Substitutions in a minibinder against a Lysobacter GAF domain-containing protein

The target is a GAF domain-containing protein from Lysobacter.

Target sequence: MQSRSTVERDVAVVQRIEAVPRILSAVTEITGMRFAAVARVTETRWTACSVRDELDFGLAPGGDLELEMTICNEIRQHREPVIFGEASTHPVYSTHHTPRHYGLQSYAAVPIHRANGDFFGTLCAIDSRSVPLDAPALLKSLELFADLIGTQLEMIEDLERARSHLHEARSRERVLATAEREIRDLLQPVVTTLYLLQGSASLSAADRRLVEDMDASCKEVTQVLRDRLDAALTG

Starting binder sequence: MIRRLRRRMRRVMRRPLDPSEILEELAEIFIEILEILIELYEAKNEYNGPDEDIDEIIEFLKKAKKILKKILKKLKRLRKQ

Predicted starting complex, target first:
Amino acid sequence: MQSRSTVERDVAVVQRIEAVPRILSAVTEITGMRFAAVARVTETRWTACSVRDELDFGLAPGGDLELEMTICNEIRQHREPVIFGEASTHPVYSTHHTPRHYGLQSYAAVPIHRANGDFFGTLCAIDSRSVPLDAPALLKSLELFADLIGTQLEMIEDLERARSHLHEARSRERVLATAEREIRDLLQPVVTTLYLLQGSASLSAADRRLVEDMDASCKEVTQVLRDRLDAALTG
Amino acid sequence: MIRRLRRRMRRVMRRPLDPSEILEELAEIFIEILEILIELYEAKNEYNGPDEDIDEIIEFLKKAKKILKKILKKLKRLRKQ
């Protein structure tokens, strides 16, 4: 249960990062590649969180790619960026199954890490066309964007936890306030009954003294509660 | 538990019991009221953090409960006679 909703939850959190669509637009402009995405990548799934698709690649947010057909799965394991402008001439990627499977010539991806250092996924871009790349400058830009996304992930998750705790605290406060009012209302009938007993001619002298002691205690309790809490209720 | 206590108090106010029997029941109800109030204020300290004014109320209520328990013991002894 927790694992299945974890990927969908992570996708939803990325979609709440307002900067991500602008980051993806900047990535397509900087790289010259017509597809960019933020992906959640686990040991079992590659899932698009956010997509800018000017390539007609056909992948929508929430959509999966086959994990083992992605270079991002390799990045999950070795934790290093992968950037190339032309797969067909690359010493490693010219014979790699991913560019062949998707018809890619250009690719750029960097890891996105959570604040605790755990791997989350990738910021990636692809195209079926070759593109000229200044890989060192591009890497710096993509790593900055990935760091921003990682920071925003943590901020949204922290805000959600704080909001949940606040809602729980407010609910408990309301229940306690209602219970307090109800139990305080029971003090009035106690006072009234003690008053009626004091007027009874059939009370023994011993019982009458005990009624007086109880009445004094009840009045003190009522007064302490009124004095202490009156400002909180009446202003 | 507050609902049960409310019903009990209504029954005491409406039944034709002798005054000593009413007084014993009233002492028991009063003790339960104090116990519930103490629990409520202790819960407030747990969830909202320690509050010196709330701590003073708790200690006062505990003292009042101790007094009422002594009164209840005296009432029960007198009724056995």
């Amino acid at each position: 249960m927790q694992s299945r909703s974890t990927v969908e939850r992570d996708v939803a959190v990325v979609q709440r990062i307002e900067a991500v669509p602008r980051i993806l637009s900047a990535v397509t402009e900087i790289t010259g590649m017509r597809f960019a995405a933020v992906a959640r990548v686990t040991e079992t799934r590659w899932t698009a969180c956010s997509v800018r698709d000017e390539l007609d690649f056909g992948l929508a947010p929430g959509g999966d790619l086959e994990l083992e057909m992605t270079i991002c799965n390799e990045i999950r394991q070795h934790r290093e960026p992968v950037i190339f402008g032309e797969a067909s001439t690359h010493p490693v990627y010219s014979t790699h199954h991913t560019p062949r499977h998707y018809g890619l010539q250009s690719y750029a991806a960097v890891p996105i890490h959570r604040a605790n250092g755990d791997f989350f996924g990738t910021l990636c871009a692809i195209d079926s066309r070759s593109v000229p790349l200044d890989a060192p400058a591009l890497l710096k830009s993509l790593e900055l964007f990935a760091d921003l996304i990682g920071t925003q992930l943590e901020m949204i998750e922290d805000l959600e936890r704080a909001r949940s705790h606040l809602h729980e605290a407010r609910s408990r406060e309301r229940v306690l306030a209602t219970a307090e009012r109800e139990i305080r209302d029971l003090l009035q009938p106690v006072v009234t009954t003690l008053y009626l007993l004091q007027g009874s001619a059939s009370l023994s002298a011993a019982d009458r003294r005990l009624v007086e002691d109880m009445d004094a205690s009840c009045k003190e309790v009522t007064q302490v509660l009124r004095d202490r809490l009156d400002a909180a209720l009446t202003g | 538990m507050i609902r049960r206590l409310r019903r009990r108090m209504r029954r005491v106010m409406r039944r034709p019991l002798d005054p000593s029997e009413i007084l014993e029941e009233l002492a028991e109800i009063f003790i339960e009221i104090l116990e519930i109030l103490i629990e409520l204020y202790e819960a407030k300290n747990e969830y909202n953090g320690p509050d010196e004014d709330i701590d003073e109320i708790i200690e006062f209520l505990k003292k009042a409960k101790k007094i009422l328990k002594k009164i209840l013991k005296k009432l029960k002894r007198l009724r056995k006679q």

Every structure and outcome described here was computed, and none was measured.

1. The first candidate carried Val12→Ile, Leu23→Ile and Phe30→Tyr. Val12 had no consistent partner, Leu23 lay against the target's Leu197, Asp207, Val211 and Met214, and Phe30 against its Leu187, Val190, Ser217 and Cys218. Predicted binding far outperformed the starting design, and this candidate became the parent, the design on which further substitutions were made. Tyr30 hydrogen-bonded to Ser217 and to the backbone of Ser217 and Cys218, Ile23 traded Met214 for Leu210, and Ile12 grazed Thr193. A ring anchored by its hydroxyl is an attractive explanation, though the three substitutions were not separated.

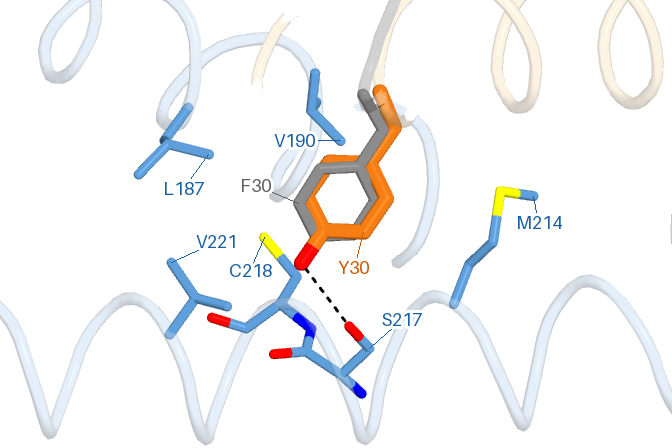
Phe30→Tyr near the target's Leu187, Ser217 and Cys218, with the old side chain gray, the new one orange and target residues blue. Here and below, any dashes link polar atoms that lie close in one sampled model; the text follows the consensus of the predictions, so the two can differ.

2. Ser20→Tyr replaced a serine hydrogen-bonded to the target's Asp207. Placed in the parent, it shifted predicted binding very unfavorably and was dropped. The complex could not be modelled reliably. Losing the hydrogen bond may have contributed, as a bulky tyrosine cannot put its hydroxyl where serine does.

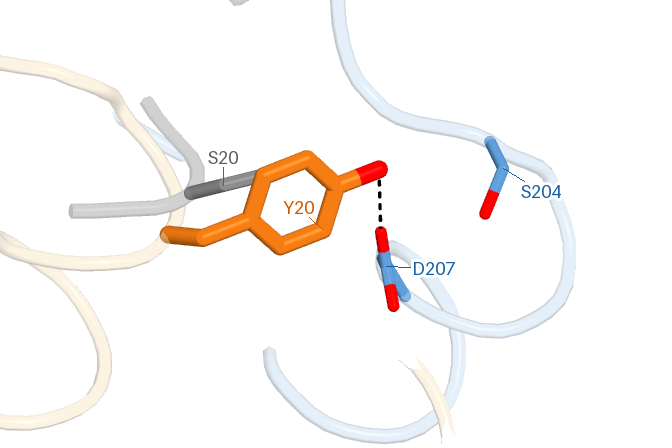
Ser20→Tyr with the target's Ser204 and Asp207.

3. Leu40→Tyr, Lys44→Val and Asn45→Glu came together. Leu40 touched the target's Leu176 and Glu180, Lys44 touched Leu176 and formed a salt bridge with Glu180, and Asn45 had no regular contact. The modelled complex appeared far less stable than the parent's, so the parent stayed. No dependable pose emerged. Removing the lysine while adding an acid plausibly suited this acidic stretch of the target poorly.

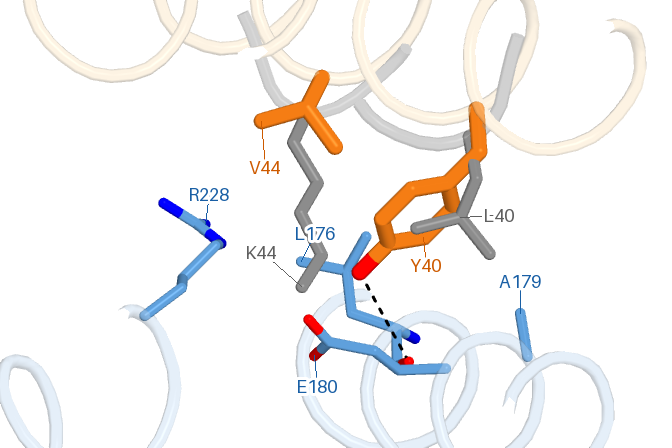
Leu40→Tyr and Lys44→Val with the target's Leu176, Ala179, Glu180 and Arg228.

4. Ser20→Tyr was tried with Ile71→Lys. Ser20 still held the target's Asp207, and Ile71 rested on its Leu210 and Asp213. This candidate outperformed the parent in predicted binding, and both substitutions were carried forward. Lys71 formed a salt bridge with Asp213, while Tyr20 found no lasting partner. Only Lys71 distinguished this candidate from the second, so the lysine deserves the credit, probably for matching an acidic neighbor. The contacts do not explain why Tyr20 was so costly alone yet tolerated here.

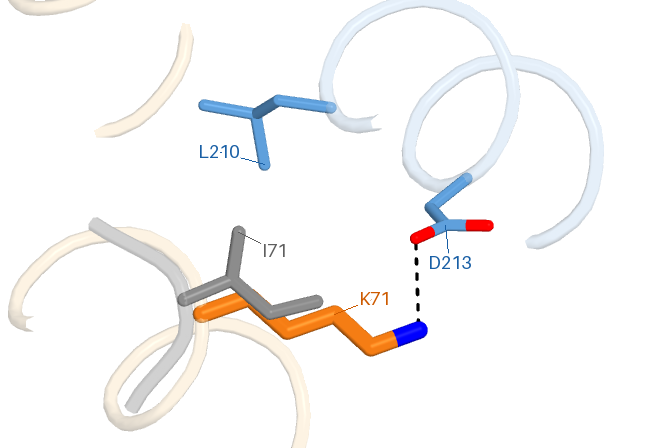
Ile71→Lys with the target's Leu210 and Asp213.

5. Leu26→Ile was paired with Ile54→Tyr. Leu26 sat among the target's Val190, Thr193 and Leu194, and Ile54 lay along its Arg228. The pair moved predicted binding sharply for the worse and was discarded. With no trustworthy pose, the cause is uncertain. Isoleucine branches closer to the backbone than leucine and may have fitted that patch badly, but the larger residue at 54 could equally have been responsible.

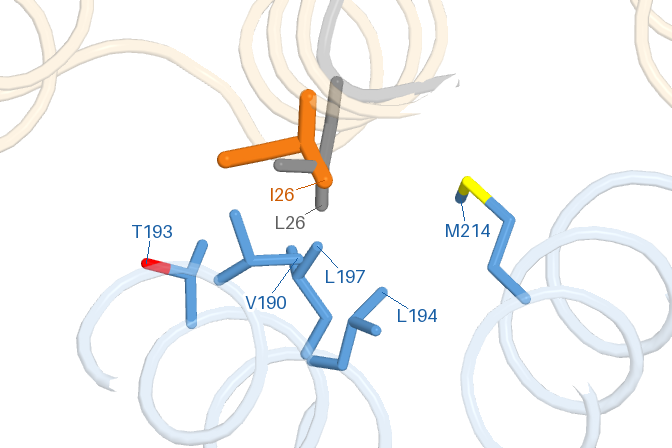
Leu26→Ile with the target's Val190, Thr193 and Leu194.

6. Phe60→Arg replaced a ring lying against the target's Glu220 and Val221. Carrying it, the modelled complex appeared more stable, and this became the parent. Arg60 stayed against Glu220 and added a salt bridge to it. The gain belonged to this substitution alone and came despite lost contacts at the binder's Ile36, Leu37 and Leu40. Arginine probably suited the site because its long stem could pack while its tip paired with the acid.

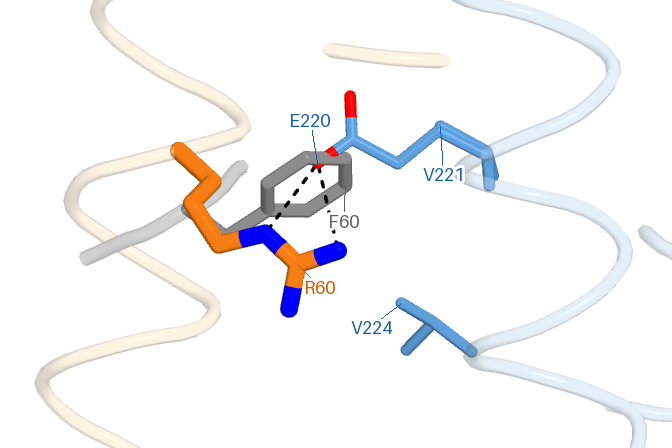
Phe60→Arg with the target's Glu220, Val221 and Val224.

7. Next came Leu40→Gln and Leu75→Lys. Leu40 now touched the target's Leu176 and Ala179, and Leu75 brushed its Ala206, Asp207 and Leu210. Predicted binding roughly paralleled that of the parent, which was retained. Gln40 kept only Ala179. Lys75 formed a salt bridge with Asp207, but the binder's Arg79 lost its own bridge to that residue, so one ion pair may simply have replaced another.

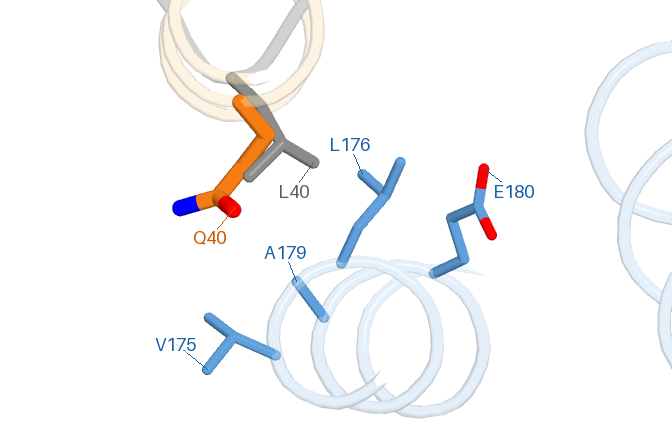
Leu40→Gln with the target's Leu176, Ala179 and Glu180.

8. This candidate combined Tyr30→His, Tyr41→Phe and Lys71→Arg. Tyr30 was anchored at the target's Ser217 and Cys218, Tyr41 hydrogen-bonded to its Glu180, and Lys71 paired with its Asp213. The set shifted predicted binding unfavorably and was not kept. His30 still bonded to Ser217 but lost the backbone bonds and the packing against Leu187 and Met214. Phe41, lacking a hydroxyl, let go of Glu180. Arg71 kept the salt bridge but approached the target's like-charged Arg209. Any of these could have contributed.

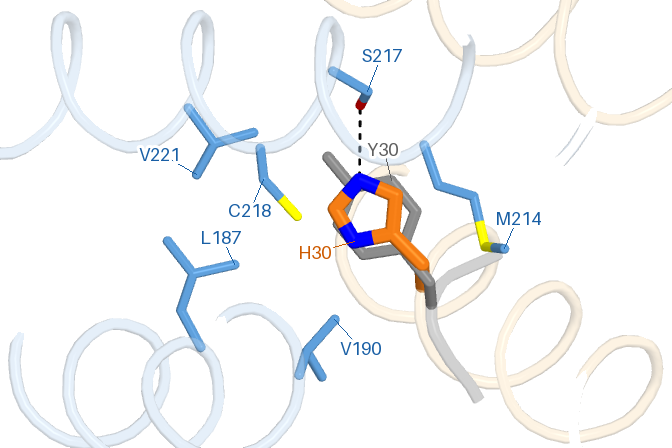
Tyr30→His with the target's Leu187, Met214, Ser217 and Cys218.

9. Ile12→Val, Leu26→Tyr and Leu72→Val were made together. Ile12 and Leu72 only grazed the target's Thr193 and Leu210, respectively, whereas Leu26 nestled against its Val190, Thr193 and Leu194. The complex was predicted to be much less stable, and the parent stood. The binder could not be placed with confidence. Position 26, the most engaged of the three, was the natural suspect, and together with candidate 5 this suggested a site sensitive to side-chain shape.

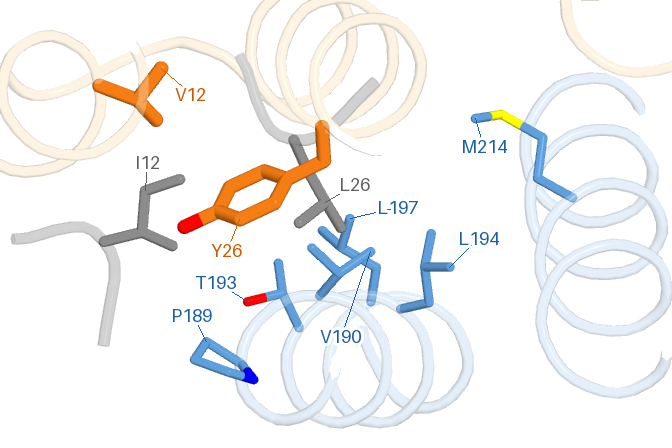
Leu26→Tyr and Ile12→Val with the target's Val190, Thr193 and Leu194.

10. The substitutions here were Leu17→Asn, Tyr41→Leu and Ile54→Lys. Leu17, in a binder loop, covered the target's Leu196 and Leu197, Tyr41 bonded to its Glu180, and Ile54 touched its Arg228. Predicted binding fell far below the parent's, and none was adopted. There was no reliable pose to inspect, but each substitution had a plausible cost: a polar residue facing leucines, a missing hydroxyl, and a positive charge beside an arginine.

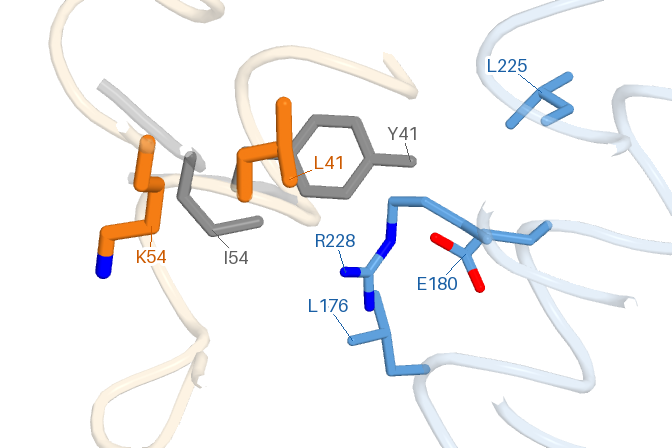
Tyr41→Leu and Ile54→Lys, laid onto the parent's pose, with the target's Glu180, Leu225 and Arg228.

11. Arg6→Thr, Ile22→Val and Asn48→Asp altered three lightly engaged residues. Arg6 skimmed the target's Glu182 and Leu186, Ile22 its Thr193 and Leu197, and Asn48 its Arg172. Together they shifted predicted binding favorably, giving a new parent. Thr6 and Val22 remained marginal, while Asp48 formed a salt bridge with Arg172, though it also lay near the target's Glu173. That bridge was the likeliest source of the gain, but it was not tested alone.

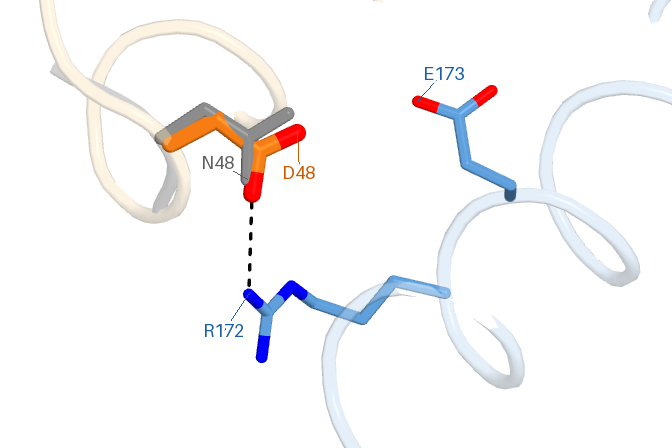
Asn48→Asp with the target's Arg172 and Glu173.

12. Arg60→Glu was combined with Leu72→Ile. Arg60 was paired with the target's Glu220, and Leu72 made only glancing contact with its Leu210. The modelled complex appeared less stable, so the parent was kept. Ile72 touched Leu210 just as lightly, but Glu60 set one acid beside another. Repulsion in place of a salt bridge probably explained the decline, in keeping with candidate 6.

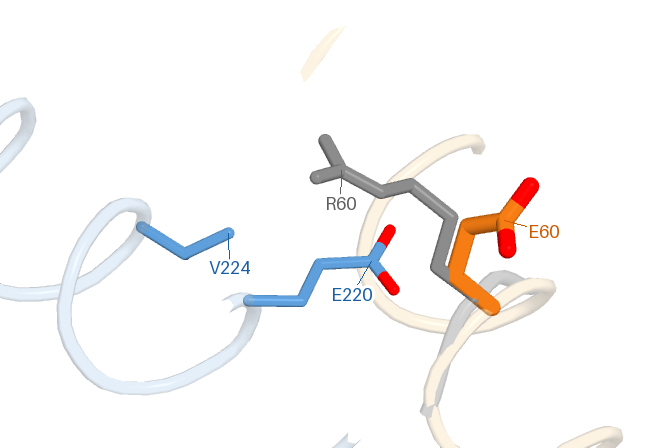
Arg60→Glu with the target's Glu220 and Val224.

13. Tyr30→Ala came with Tyr47→Gln. Tyr30 contacted the target's Leu187, Met214, Ser217 and Cys218, and Tyr47 leaned on its Arg172. The candidate badly underperformed the parent in predicted binding and was set aside. Gln47 stayed on Arg172 and added a hydrogen bond, but Ala30 no longer engaged the target, and contacts at the binder's Leu17 and Pro19 also slipped. Removing the ring most likely left a hole in the middle of the interface.

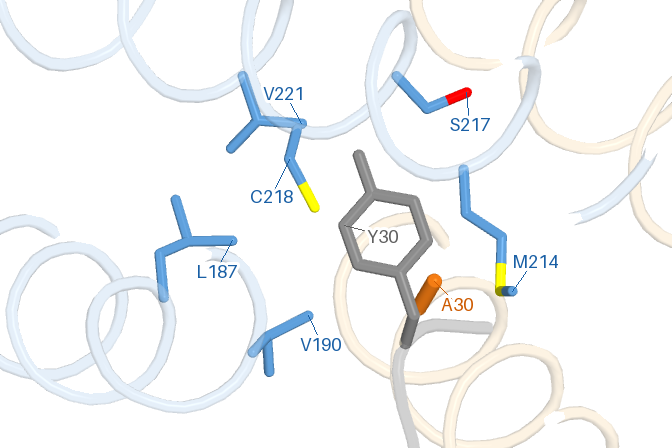
Tyr30→Ala with the target's Leu187, Met214, Ser217 and Cys218.

14. This candidate carried Ile2→Val, Asp48→Asn and Leu68→Arg. Ile2 touched the target's Glu182 and Ile183, Asp48 paired with its Arg172, and Leu68 lay on its Asp213 and Met214. The combination moved predicted binding unfavorably and was dropped. Val2 kept the same partners, and Arg68 gained a salt bridge with Asp213 and a hydrogen bond to Ser217. Asn48, however, lost Arg172, and the binder's Tyr30 lost Met214. The new bonds may not have repaid those losses, particularly as the parent's Lys71 already paired with Asp213.

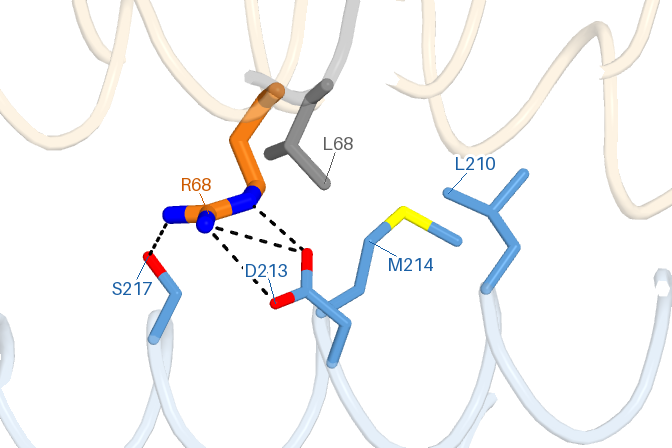
Leu68→Arg with the target's Asp213, Met214 and Ser217.

15. Ile23→Tyr, Tyr41→Phe and Tyr47→His were tried together. Ile23 sat among the target's Leu197, Asp207, Leu210 and Val211, Tyr41 bonded to its Glu180, and Tyr47 rested on its Arg172. The predicted complex appeared far less stable, leaving the parent in place. No convincing pose was found. Tyrosine may have been too large for the pocket around position 23, and Phe41 again lacked the hydroxyl needed to bond to Glu180.

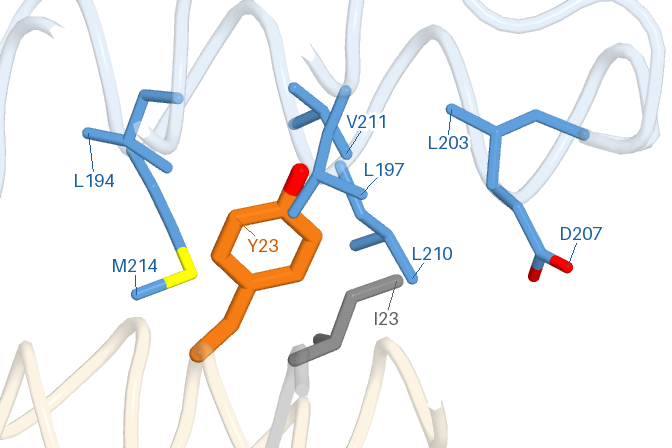
Ile23→Tyr with the target's Leu197, Asp207, Leu210 and Val211.

16. Thr6→Ile was paired with Val22→Ser. Thr6 just reached the target's Leu186, and Val22 its Thr193 and Leu197. Predicted binding was far poorer than the parent's, and neither substitution was kept. Neither new residue held a consistent target contact, but losing such light contacts does not explain so large a drop. Serine may have weakened the binder's own packing, though that is conjecture.

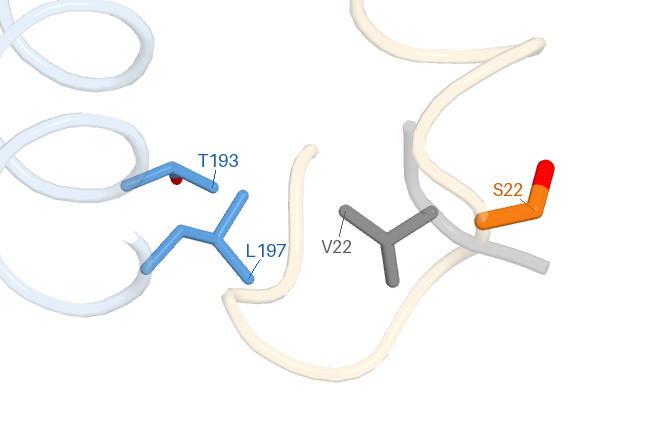
Val22→Ser with the target's Thr193 and Leu197.

17. Ile23→Leu came with Tyr47→Asp. Ile23 occupied the pocket formed by the target's Leu197, Asp207, Leu210 and Val211, and Tyr47 lay against its Arg172. The pair shifted predicted binding unfavorably and was not adopted. Leu23 kept the same partners and Asp47 gained a salt bridge with Arg172, so neither site showed an obvious cause. The binder's Leu17 lost the target's Leu196, and its Pro19 lost Leu197, hinting at a small change in seating.

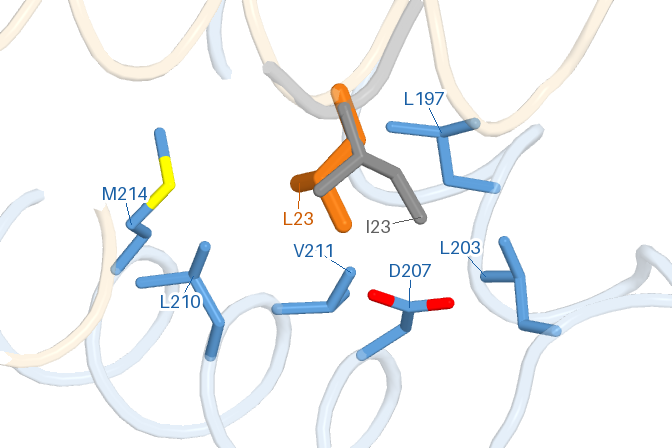
Ile23→Leu with the target's Leu197, Asp207, Leu210 and Val211.

The best design overall was candidate 11, with a confidently modelled interface and predicted binding far better than the start's. It carried Arg6→Thr, Val12→Ile, Ser20→Tyr, Ile22→Val, Leu23→Ile, Phe30→Tyr, Asn48→Asp, Phe60→Arg and Ile71→Lys.

Final binder sequence: MIRRLTRRMRRIMRRPLDPYEVIEELAEIYIEILEILIELYEAKNEYDGPDEDIDEIIERLKKAKKILKKKLKKLKRLRKQ

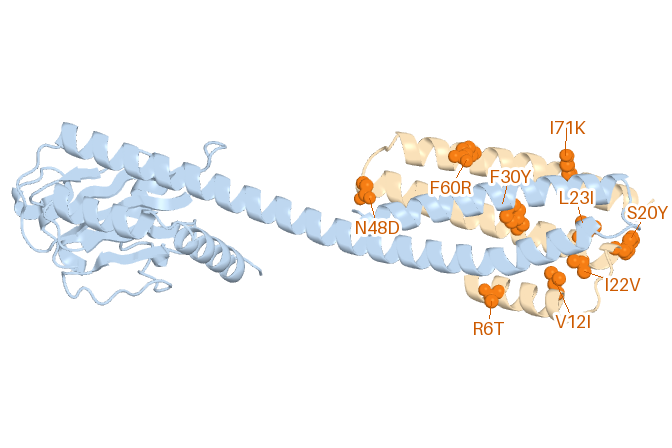
The whole final complex, with the target pale blue, the binder pale orange and side chains that differ from the start as orange spheres.

Against this target, the predictions favored a hydrophobic center edged with matched charges. The center was carried by the binder's Ile23, Leu26 and Tyr30: medium-sized aliphatic residues at the first two, and at 30 a ring able to reach the target's Leu187 and Met214 while hydrogen-bonding at Ser217 and Cys218. The binder's Leu5, Met9, Leu17, Pro19, Ile33 and Leu37 extended that nonpolar surface. Around it, the predictions favored arginine at 60 facing the target's Glu220 and lysine at 71 facing its Asp213, the two best-supported choices. Aspartate at 48 for the target's Arg172 and tyrosine at 41 for its Glu180 were also favored, though these, like the central residues, were only varied alongside other substitutions.

The predictions argued against shrinking position 30, putting tyrosine at 23 or 26, removing the hydroxyl at 41, or placing an acid at 60. Lightly engaged positions such as 6 and 22 were not necessarily free to change. Nor was a new salt bridge enough by itself: those made from binder positions 47, 68 and 75 each involved a target residue that already had a partner, and none of those candidates improved predicted binding.